The binder covers a largely helical surface of a bacterial DUF2059 domain-containing protein, along with neighbouring loops near both ends of the chain. The surface mixes aromatic and aliphatic side chains with polar and charged ones. The binder is an antibody Fv, and none of its variants has been made or assayed: all structures and effects on binding are computed.

Target sequence: MHHDMLPEGEDLRRAVKWISGNLQEDASQPVQPLVQEAIFKFDLSPKDADFLIGFYSSKKNSEI

Starting Fv: VH: EVQLVQSGAEVKKPGSSVKVSCKASGGSFSLTFISWVRQAPGQGLEWMGVIFTLIDETNYAQKFQGRVTITADESTSTAYMELSSLRSEDTAVYYCARTGMHGPREESWGQGTLVTVSS VL: NFMLTQPHSVSESPGKTVTISCTRSSGSIGSSNIQWYQQRPGSAPTTVIYEGSKRASGVPDRFSGSIDSSSNSASLTISGLKTEDEADYYCQSLDLVLLYGVFGGGTKLTVL

Structure prediction before any mutation:
């Protein structure tokens, strides 16, 4: 069962926006370093970090 | 079981705009992607754009850039697609499609909305 | 910007196997973003294959998807063809990180 996690605060939204912004500026960059940096930069909770890791690990930026 | 119900068929004059709604029931609306896809009579599927409802971020196919606007209203679980400066070539069935955060495993499609553009 | 190219039509007899190709024009095709849809007249499309090779719920195992990186293409293979398989088939690339989607031109499958 996929867990149905709703963001509790703006930190996850800001993290996703920040990653998206970086990829729009340079779509060829690897996404996993961005994810790790965002977890630290936005001080994500373990639950929000797991959500972010799961989302980006299944999506990879393979289409450039 | 996510269901998407779209607004009814519309007949429009060239130069006008149309706004099609797509109301979702079931599942989380704030953690979804709503794509808009059209199909002209006898033609294939054409991707128009998408909104990621978590961050309210959109992207549009180049062909529609400047004419299409996709929005979402979380309080009503409804997405909208507005296409402006309509031409006869815009006559098509317009679909919304919902994809969850873990991808298209169980994707939902609306029933389609026929938009007819005629003089 | 890239295109996905499919044959316009394919036909084959009941019980046989057909393969529908989907070739990406630029950039590498990757399985994580590739879907296949079936569409019958008057109906919305339905997912057959997602993420390159995974069958959607309720889809028979005679439908399979694959990726060939050397030809930069995806394939939908339907074995044991049945008359009810007659439909239009579309490949799609949908990148949910970059928020970008593209459909192939569609393939009409005729089962004769």
């Amino acid at each position: 069962m996929h867990h149905d996690m709703l963001p509790e605060g703006e930190d996850l939204r800001r993290a996703v926006k920040w990653i998206s912004g970086n990829l729009q500026e340079d779509a060829s960059q690897p996404v996993q370093p961005l994810v790790q940096e965002a977890i630290f930069k936005f001080d994500l909770s373990p639950k929000d970090a797991d959500f972010l890791i799961g989302f980006y690990s299944s999506k990879k930026n393979s289409e450039i | 079981e996510v269901q998407l119900v779209q607004s009814g068929a519309e007949v429009k004059k060239p130069g006008s705009s149309v706004k099609v709604s797509c109301k979702a029931s079931g599942g989380s609306f704030s953690l979804t992607f709503i794509s808009w896809v059209r199909q002209a009579p006898g033609q294939g599927l054409e991707w128009m754009g998408v909104i990621f409802t978590l961050i309210d971020e959109t992207n549009y196919a180049q062909k529609f850039q400047g004419r299409v606007t996709i929005t979402a209203d979380e309080s009503t679980s409804t997405a909208y697609m507005e296409l402006s400066s309509l031409r006869s070539e815009d006559t098509a069935v317009y679909y919304c499609a919902r994809t969850g955060m873990h991808g298209p495993r169980e994707e939902s499609w609306g029933q389609g909305t026929l938009v007819t553009v005629s003089s | 910007n890239f295109m996905l190219t499919q044959p316009h039509s394919v036909s084959e007899s009941p019980g046989k196997t057909v393969t529908i190709s989907c070739t990406r024009s630029s950039g590498s095709i990757g399985s994580s973003n590739i879907q296949w849809y079936q569409q019958r007249p008057g109906s919305a499309p339905t997912t057959v294959i997602y993420e390159g090779s995974k069958r959607a719920s309720g889809v028979p195992d005679r439908f399979s998807g694959s990726i060939d990186s050397s030809s930069n293409s995806a394939s939908l293979t339907i074995s044991g063809l049945k008359t009810e398989d007659e439909a239009d088939y579309y490949c799609q690339s949908l990148d949910l990180v970059l928020l970008y989607g593209v459909f192939g031109g569609g393939t009409k499958l005729t089962v004769l």

Numbering runs sequentially along each chain and follows no antibody scheme. In the starting model, the heavy-chain CDR-H2 loop lies along the target helix spanning R13 to Q24, while heavy-chain F33 and M101 meet target F55. The light-chain loops cover the target's C-terminal stretch, from Y56 to I64. Each variant is compared with the parent sequence, meaning the best design up to that point.

With light-chain S to R at position 32, predicted affinity is about unchanged. The serine in CDR-L1 only grazes target S58 and K59. The longer arginine rests against S58, but to no evident benefit, and it is not kept.

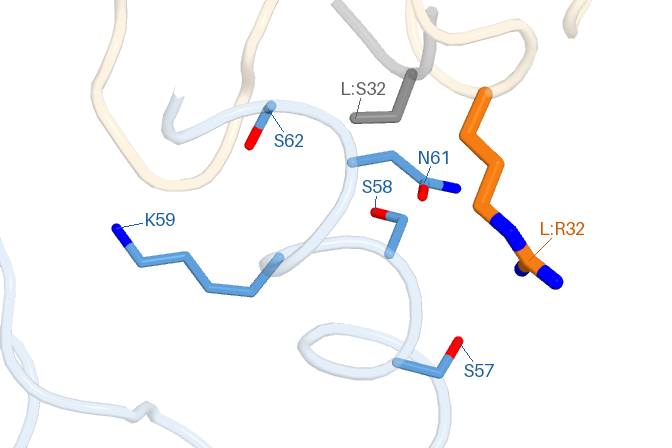
Light-chain S to R at position 32, with the old side chain in gray, the new one in orange and target S58, K59 and their neighbours in blue. Dashes in these pictures mark polar contacts in a single prediction; the text counts only contacts that most of the models share.

A variant pairing heavy-chain F to H at position 33 with light-chain L to H at position 98 is expected to be a weaker binder. In the parent sequence, the phenylalanine lies against target F55 and the leucine against target A27 and I64. Neither histidine can be placed reliably. A polar ring may suit these nonpolar contacts less well, but either substitution could be responsible, and both are dropped.

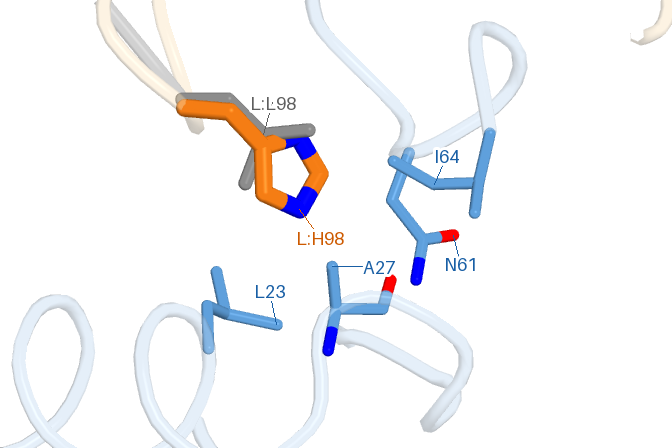
Light-chain L to H at position 98, overlaid on the parent's pose, near target L23, A27 and I64.

Heavy-chain E to D at position 57 leaves predicted affinity much as it is. The glutamate hydrogen-bonds to target S20 and Q24. Aspartate offers the same carboxylate on a shorter arm, though the model is too uncertain to say whether those bonds survive. Glutamate stays.

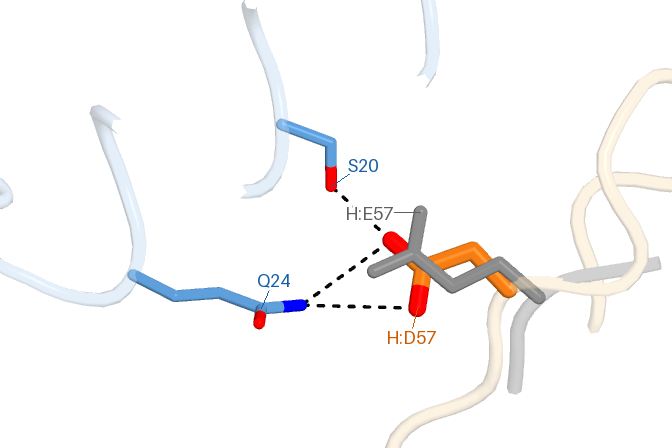
Heavy-chain E to D at position 57, with target S20 and Q24.

Light-chain G to Y at position 27 is expected to bind about as well as the parent sequence. Glycine brushes target I64, and even the much larger tyrosine only skims target E63 and I64. The ring finds little surface to cover and is not adopted.

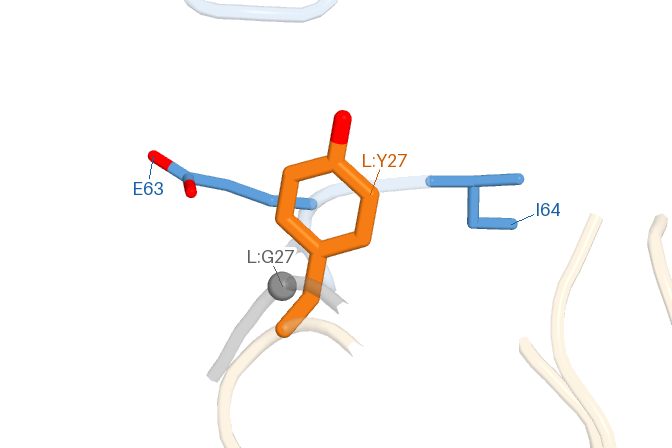
Light-chain G to Y at position 27, with target E63 and I64.

Predicted affinity holds steady with light-chain V to M at position 97. This CDR-L3 valine sits against target Y56 and K59. Methionine is also hydrophobic, but longer and more flexible, and its placement is unresolved. The parent sequence stands.

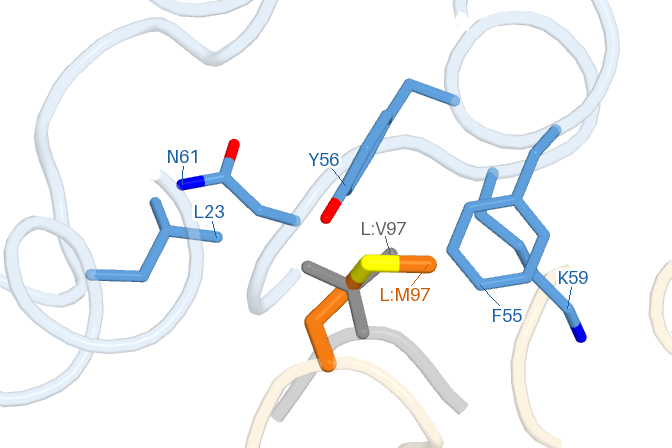
Light-chain V to M at position 97, among target L23, F55, Y56 and K59.

Light-chain V to T at position 97 also makes little predicted difference. Threonine has nearly the shape of valine and keeps the contacts with target Y56 and K59. Nearby, light-chain S32 gains a hydrogen bond to the backbone of target S58, while light-chain N33 no longer rests on target E63. The substitution is not carried forward.

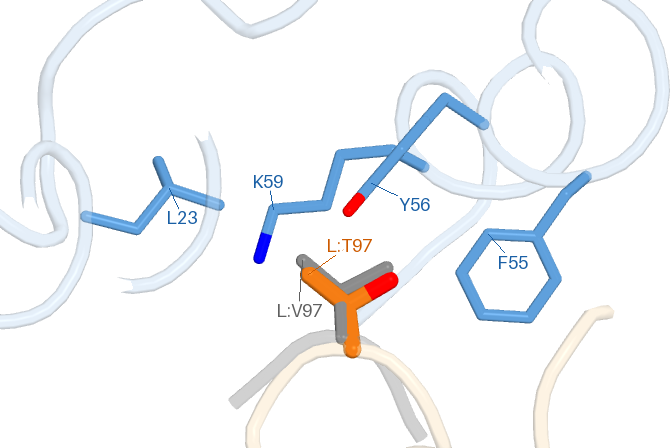
Light-chain V to T at position 97, among target L23, F55, Y56 and K59.

Combining heavy-chain L to P at position 31 with light-chain L to W at position 96 gives similar predicted affinity. Proline gives up the leucine's contacts with target L6 and P7 and comes only just within reach of target F51. Tryptophan leans on target K59, like the leucine it replaces, and light-chain R24 and N33 lose their packing against target E63. The contacts do not explain why these losses cost so little. Neither substitution is kept.

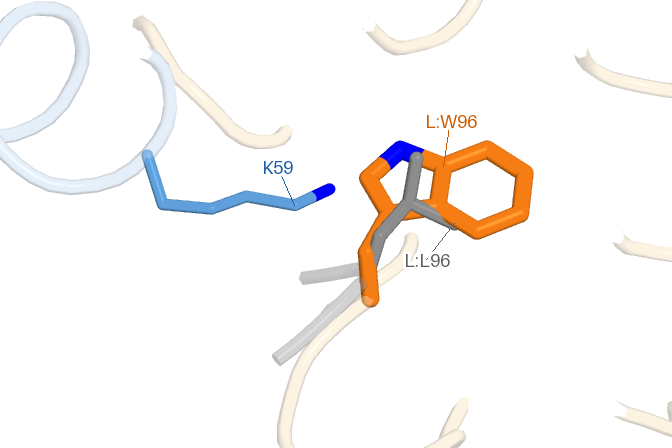
Light-chain L to W at position 96, beside target K59.

With heavy-chain T to I at position 53 and light-chain V to I at position 97, predicted affinity rises sharply. Heavy-chain T53 grazes target R13, whereas its replacement has no stable target contact. Light-chain I97 keeps target Y56 but lets go of K59. The Fv shifts, bringing heavy-chain H102 against target F51, while heavy-chain I55 leaves target R13 and light-chain R24 loses its hydrogen bond and packing with target E63. The gain may come from this new seating, but cannot be assigned to either isoleucine alone. This variant becomes the parent sequence.

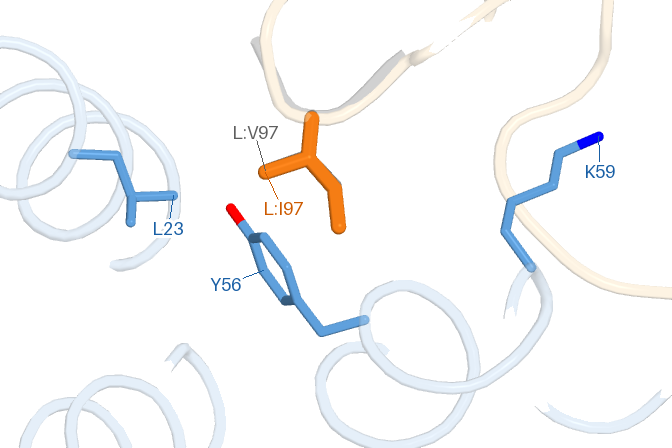
Light-chain V to I at position 97, with target L23, Y56 and K59.

Heavy-chain I to L at position 55, together with light-chain S to D at position 31, is expected to give a far weaker binder. The isoleucine fits against target V16 and K17, while the serine has no lasting contact. The variant has no dependable pose, so altered branching against the helix and the added negative charge both remain possible causes. Both substitutions are discarded.

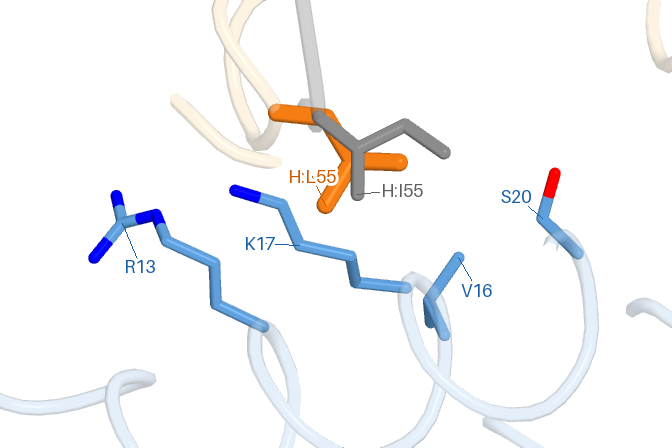
Heavy-chain I to L at position 55, along target R13, V16, K17 and S20.

For heavy-chain L to D at position 54, predicted affinity falls steeply. The leucine lies across target R13 and V16, and its backbone hydrogen-bonds to R13. Aspartate might seem a natural partner for arginine, but it cannot be modelled with confidence here. The site probably favors nonpolar cover for the valine and the arginine's aliphatic stem, and leucine remains.

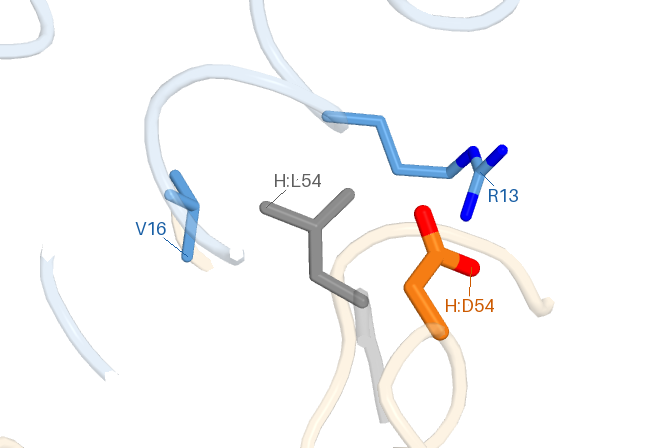
Heavy-chain L to D at position 54, with target R13 and V16.

The variant with heavy-chain F to N at position 52 is expected to be a weaker binder. Phenylalanine presses on target V16, which the smaller, polar asparagine scarcely reaches, and the pose moves. This again suggests that V16 is best covered by a hydrophobic group. The parent sequence is retained.

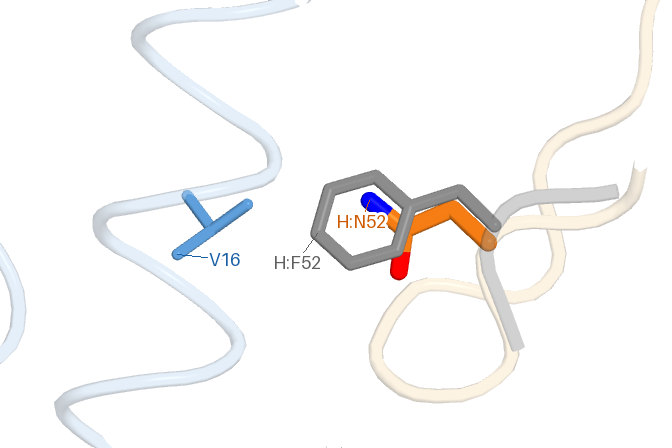
Heavy-chain F to N at position 52, beside target V16.

When heavy-chain M to V at position 101 accompanies light-chain S to E at position 32, predicted affinity falls a long way. The CDR-H3 methionine spans target F51 and F55, but in the shifted pose valine reaches only F51. The glutamate meets target K59, where serine has no consistent contact. Losing F55 is a plausible cause, although the two effects cannot be separated. Neither substitution goes forward.

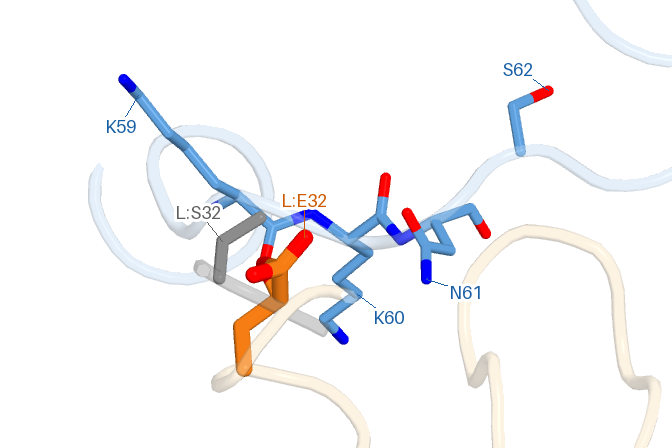
Light-chain S to E at position 32, near target K59, K60, N61 and S62.

Light-chain S to Y at position 31 is expected to make a stronger binder. Neither residue holds a steady contact with the target, so direct contacts do not explain the gain. The pose shifts, which may point to an indirect effect through CDR-L1. The tyrosine joins the parent sequence.

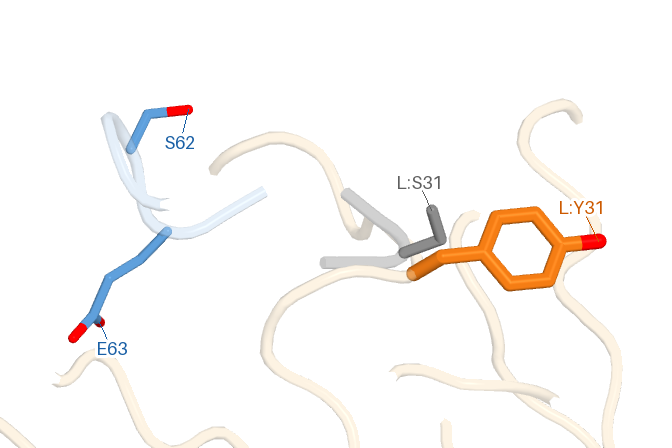
Light-chain S to Y at position 31, with target S62 and E63.

Heavy-chain R to Q at position 105 plus light-chain L to V at position 96 leaves predicted affinity roughly level. The arginine lies against target F55 and hydrogen-bonds to its backbone and to target S58, whereas glutamine bonds to target K59. Valine keeps the leucine's contact with F55 and adds K59. These exchanges may offset each other, and the parent sequence is unchanged.

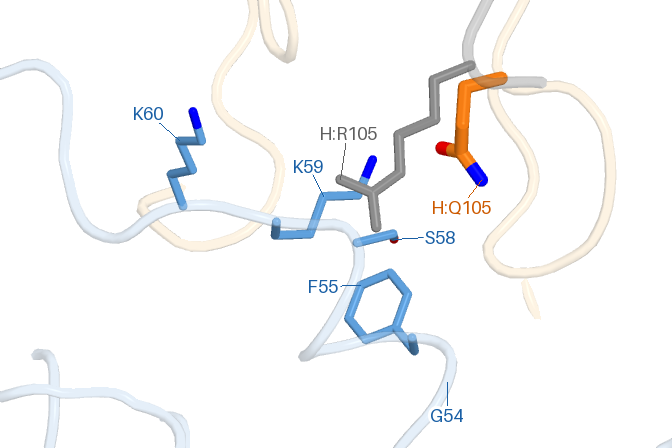
Heavy-chain R to Q at position 105, near target F55, S58, K59 and K60.

With light-chain G to N at position 30, predicted affinity rises. Glycine is marginally in touch with target I64, and asparagine has no persistent target partner. The Fv moves, however, so that target K60 gains a hydrogen bond from the backbone of heavy-chain G103, as well as packing and a salt bridge from light-chain E51. The benefit probably comes from this engagement of the lysine, and the substitution is carried forward.

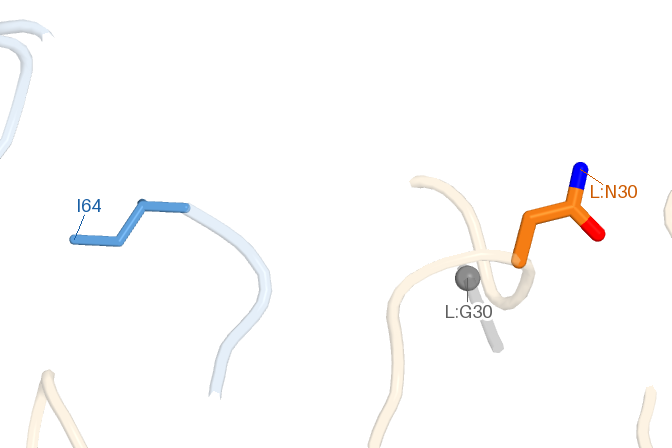
Light-chain G to N at position 30, with target I64.

Two light-chain substitutions, Y to S at position 31 and D to F at position 95, are expected to yield a much weaker binder. The first undoes an earlier gain, still without steady target contact. The second removes hydrogen bonds to target S62 and the backbone of E63, leaving a ring against S62 and I64. As the pose shifts, heavy-chain F52 meets target F55 and light-chain F2 and Y100 meet I64, but CDR-H3 loses contacts with target F51 and K60. The new packing apparently fails to compensate, and the variant is set aside.

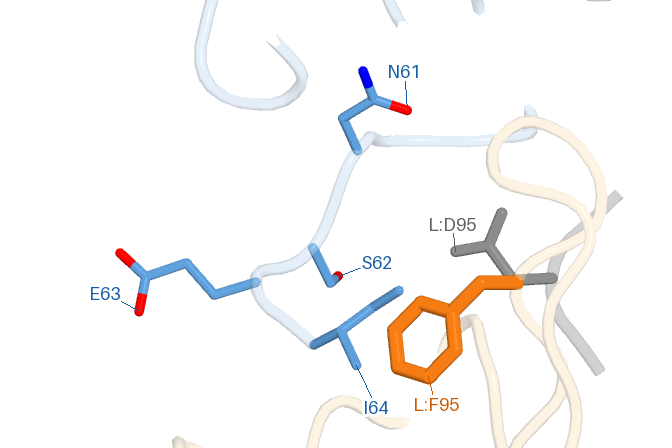
Light-chain D to F at position 95, along target N61, S62, E63 and I64.

With heavy-chain E to T at position 57 and heavy-chain M to Y at position 101, predicted affinity falls sharply. Threonine loses the hydrogen bonds to target S20 and Q24. Tyrosine, like valine before it, contacts target F51 but not F55. In the altered pose, heavy-chain F52 reaches F55 and light-chain I97 reaches target K59, while other CDR-H3 contacts with target F51 and K60 disappear. Either substitution could drive the loss, and neither is kept.

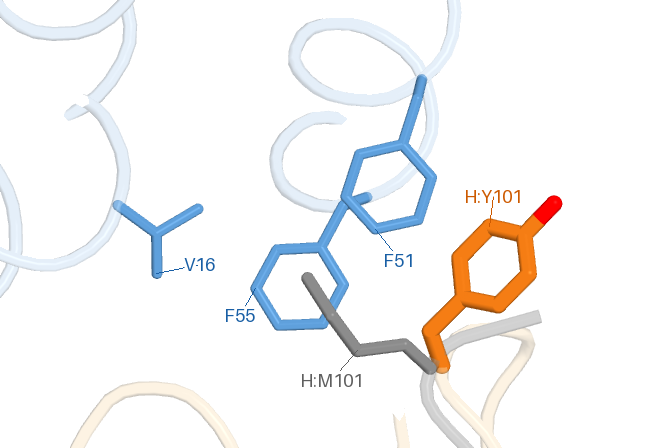
Heavy-chain M to Y at position 101, among target V16, F51 and F55.

Heavy-chain H to G at position 102 is expected to produce a weaker binder. The histidine nestles against target L6 and F51, contacts that vanish with its side chain. Glycine makes a backbone hydrogen bond to target K60, but heavy-chain G103 loses its own bond to that lysine and heavy-chain R105 no longer lies against it. Lost packing and a looser loop are likely reasons, and histidine stays.

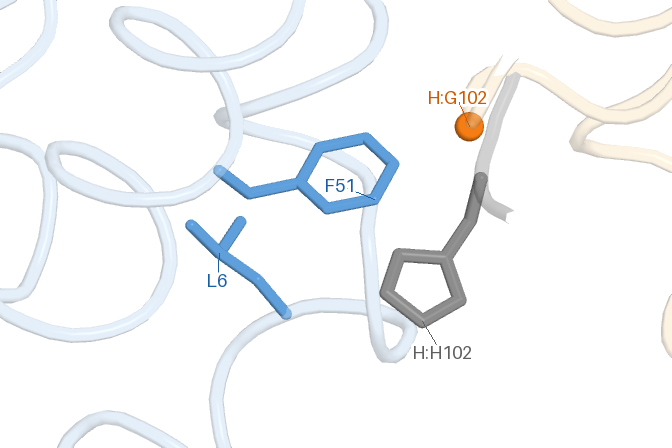
Heavy-chain H to G at position 102, with target L6 and F51.

The best design overall carries heavy-chain T to I at position 53, with light-chain G to N at position 30, S to Y at position 31 and V to I at position 97. It is expected to be a far stronger binder than the starting Fv, and its interface is modelled with confidence.

Final Fv: VH: EVQLVQSGAEVKKPGSSVKVSCKASGGSFSLTFISWVRQAPGQGLEWMGVIFILIDETNYAQKFQGRVTITADESTSTAYMELSSLRSEDTAVYYCARTGMHGPREESWGQGTLVTVSS VL: NFMLTQPHSVSESPGKTVTISCTRSSGSINYSNIQWYQQRPGSAPTTVIYEGSKRASGVPDRFSGSIDSSSNSASLTISGLKTEDEADYYCQSLDLILLYGVFGGGTKLTVL

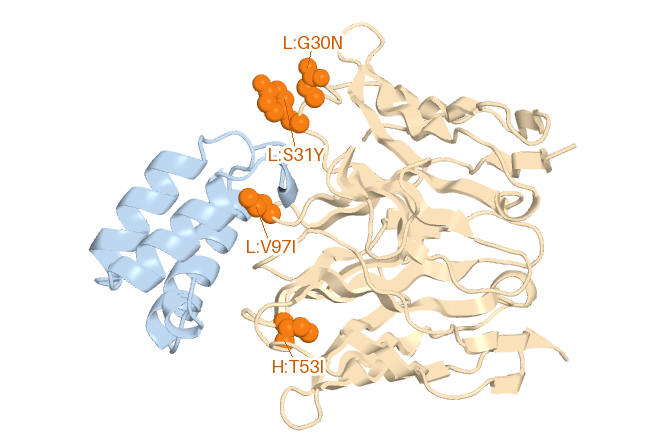
The whole final complex, with the target in pale blue, the binder in pale orange and the side chains that differ from the start as orange spheres.

Against this target, the predictions favor hydrophobic cover at two patches. Heavy-chain F52, L54 and I55 enclose target V16 and its neighbours R13 and K17, while heavy-chain F33, M101 and H102 cover the aromatic pair F51 and F55. Of the residues tried at heavy-chain position 101, only methionine spans both rings. Aliphatic light-chain L96, I97 and L98 extend the cover over target F55, Y56 and I64, with some latitude at positions 96 and 97.

Around these patches, the favored design places carboxylates where they have partners: heavy-chain E57 with target S20 and Q24 (aspartate is tolerated), light-chain E51 with target K60, and light-chain D95 with target S62 and the E63 backbone. It also keeps heavy-chain I53 and light-chain N30 and Y31, which make no steady target contact and may instead influence how the Fv sits.

The predictions argue against small polar or charged residues at heavy-chain positions 52 and 54, and against removing the side chain at heavy-chain position 102. Less firmly, because the evidence comes from paired substitutions, they disfavor replacing heavy-chain I55 or M101, putting histidine at heavy-chain position 33 or light-chain position 98, and giving up the hydrogen bonds of heavy-chain E57 or light-chain D95.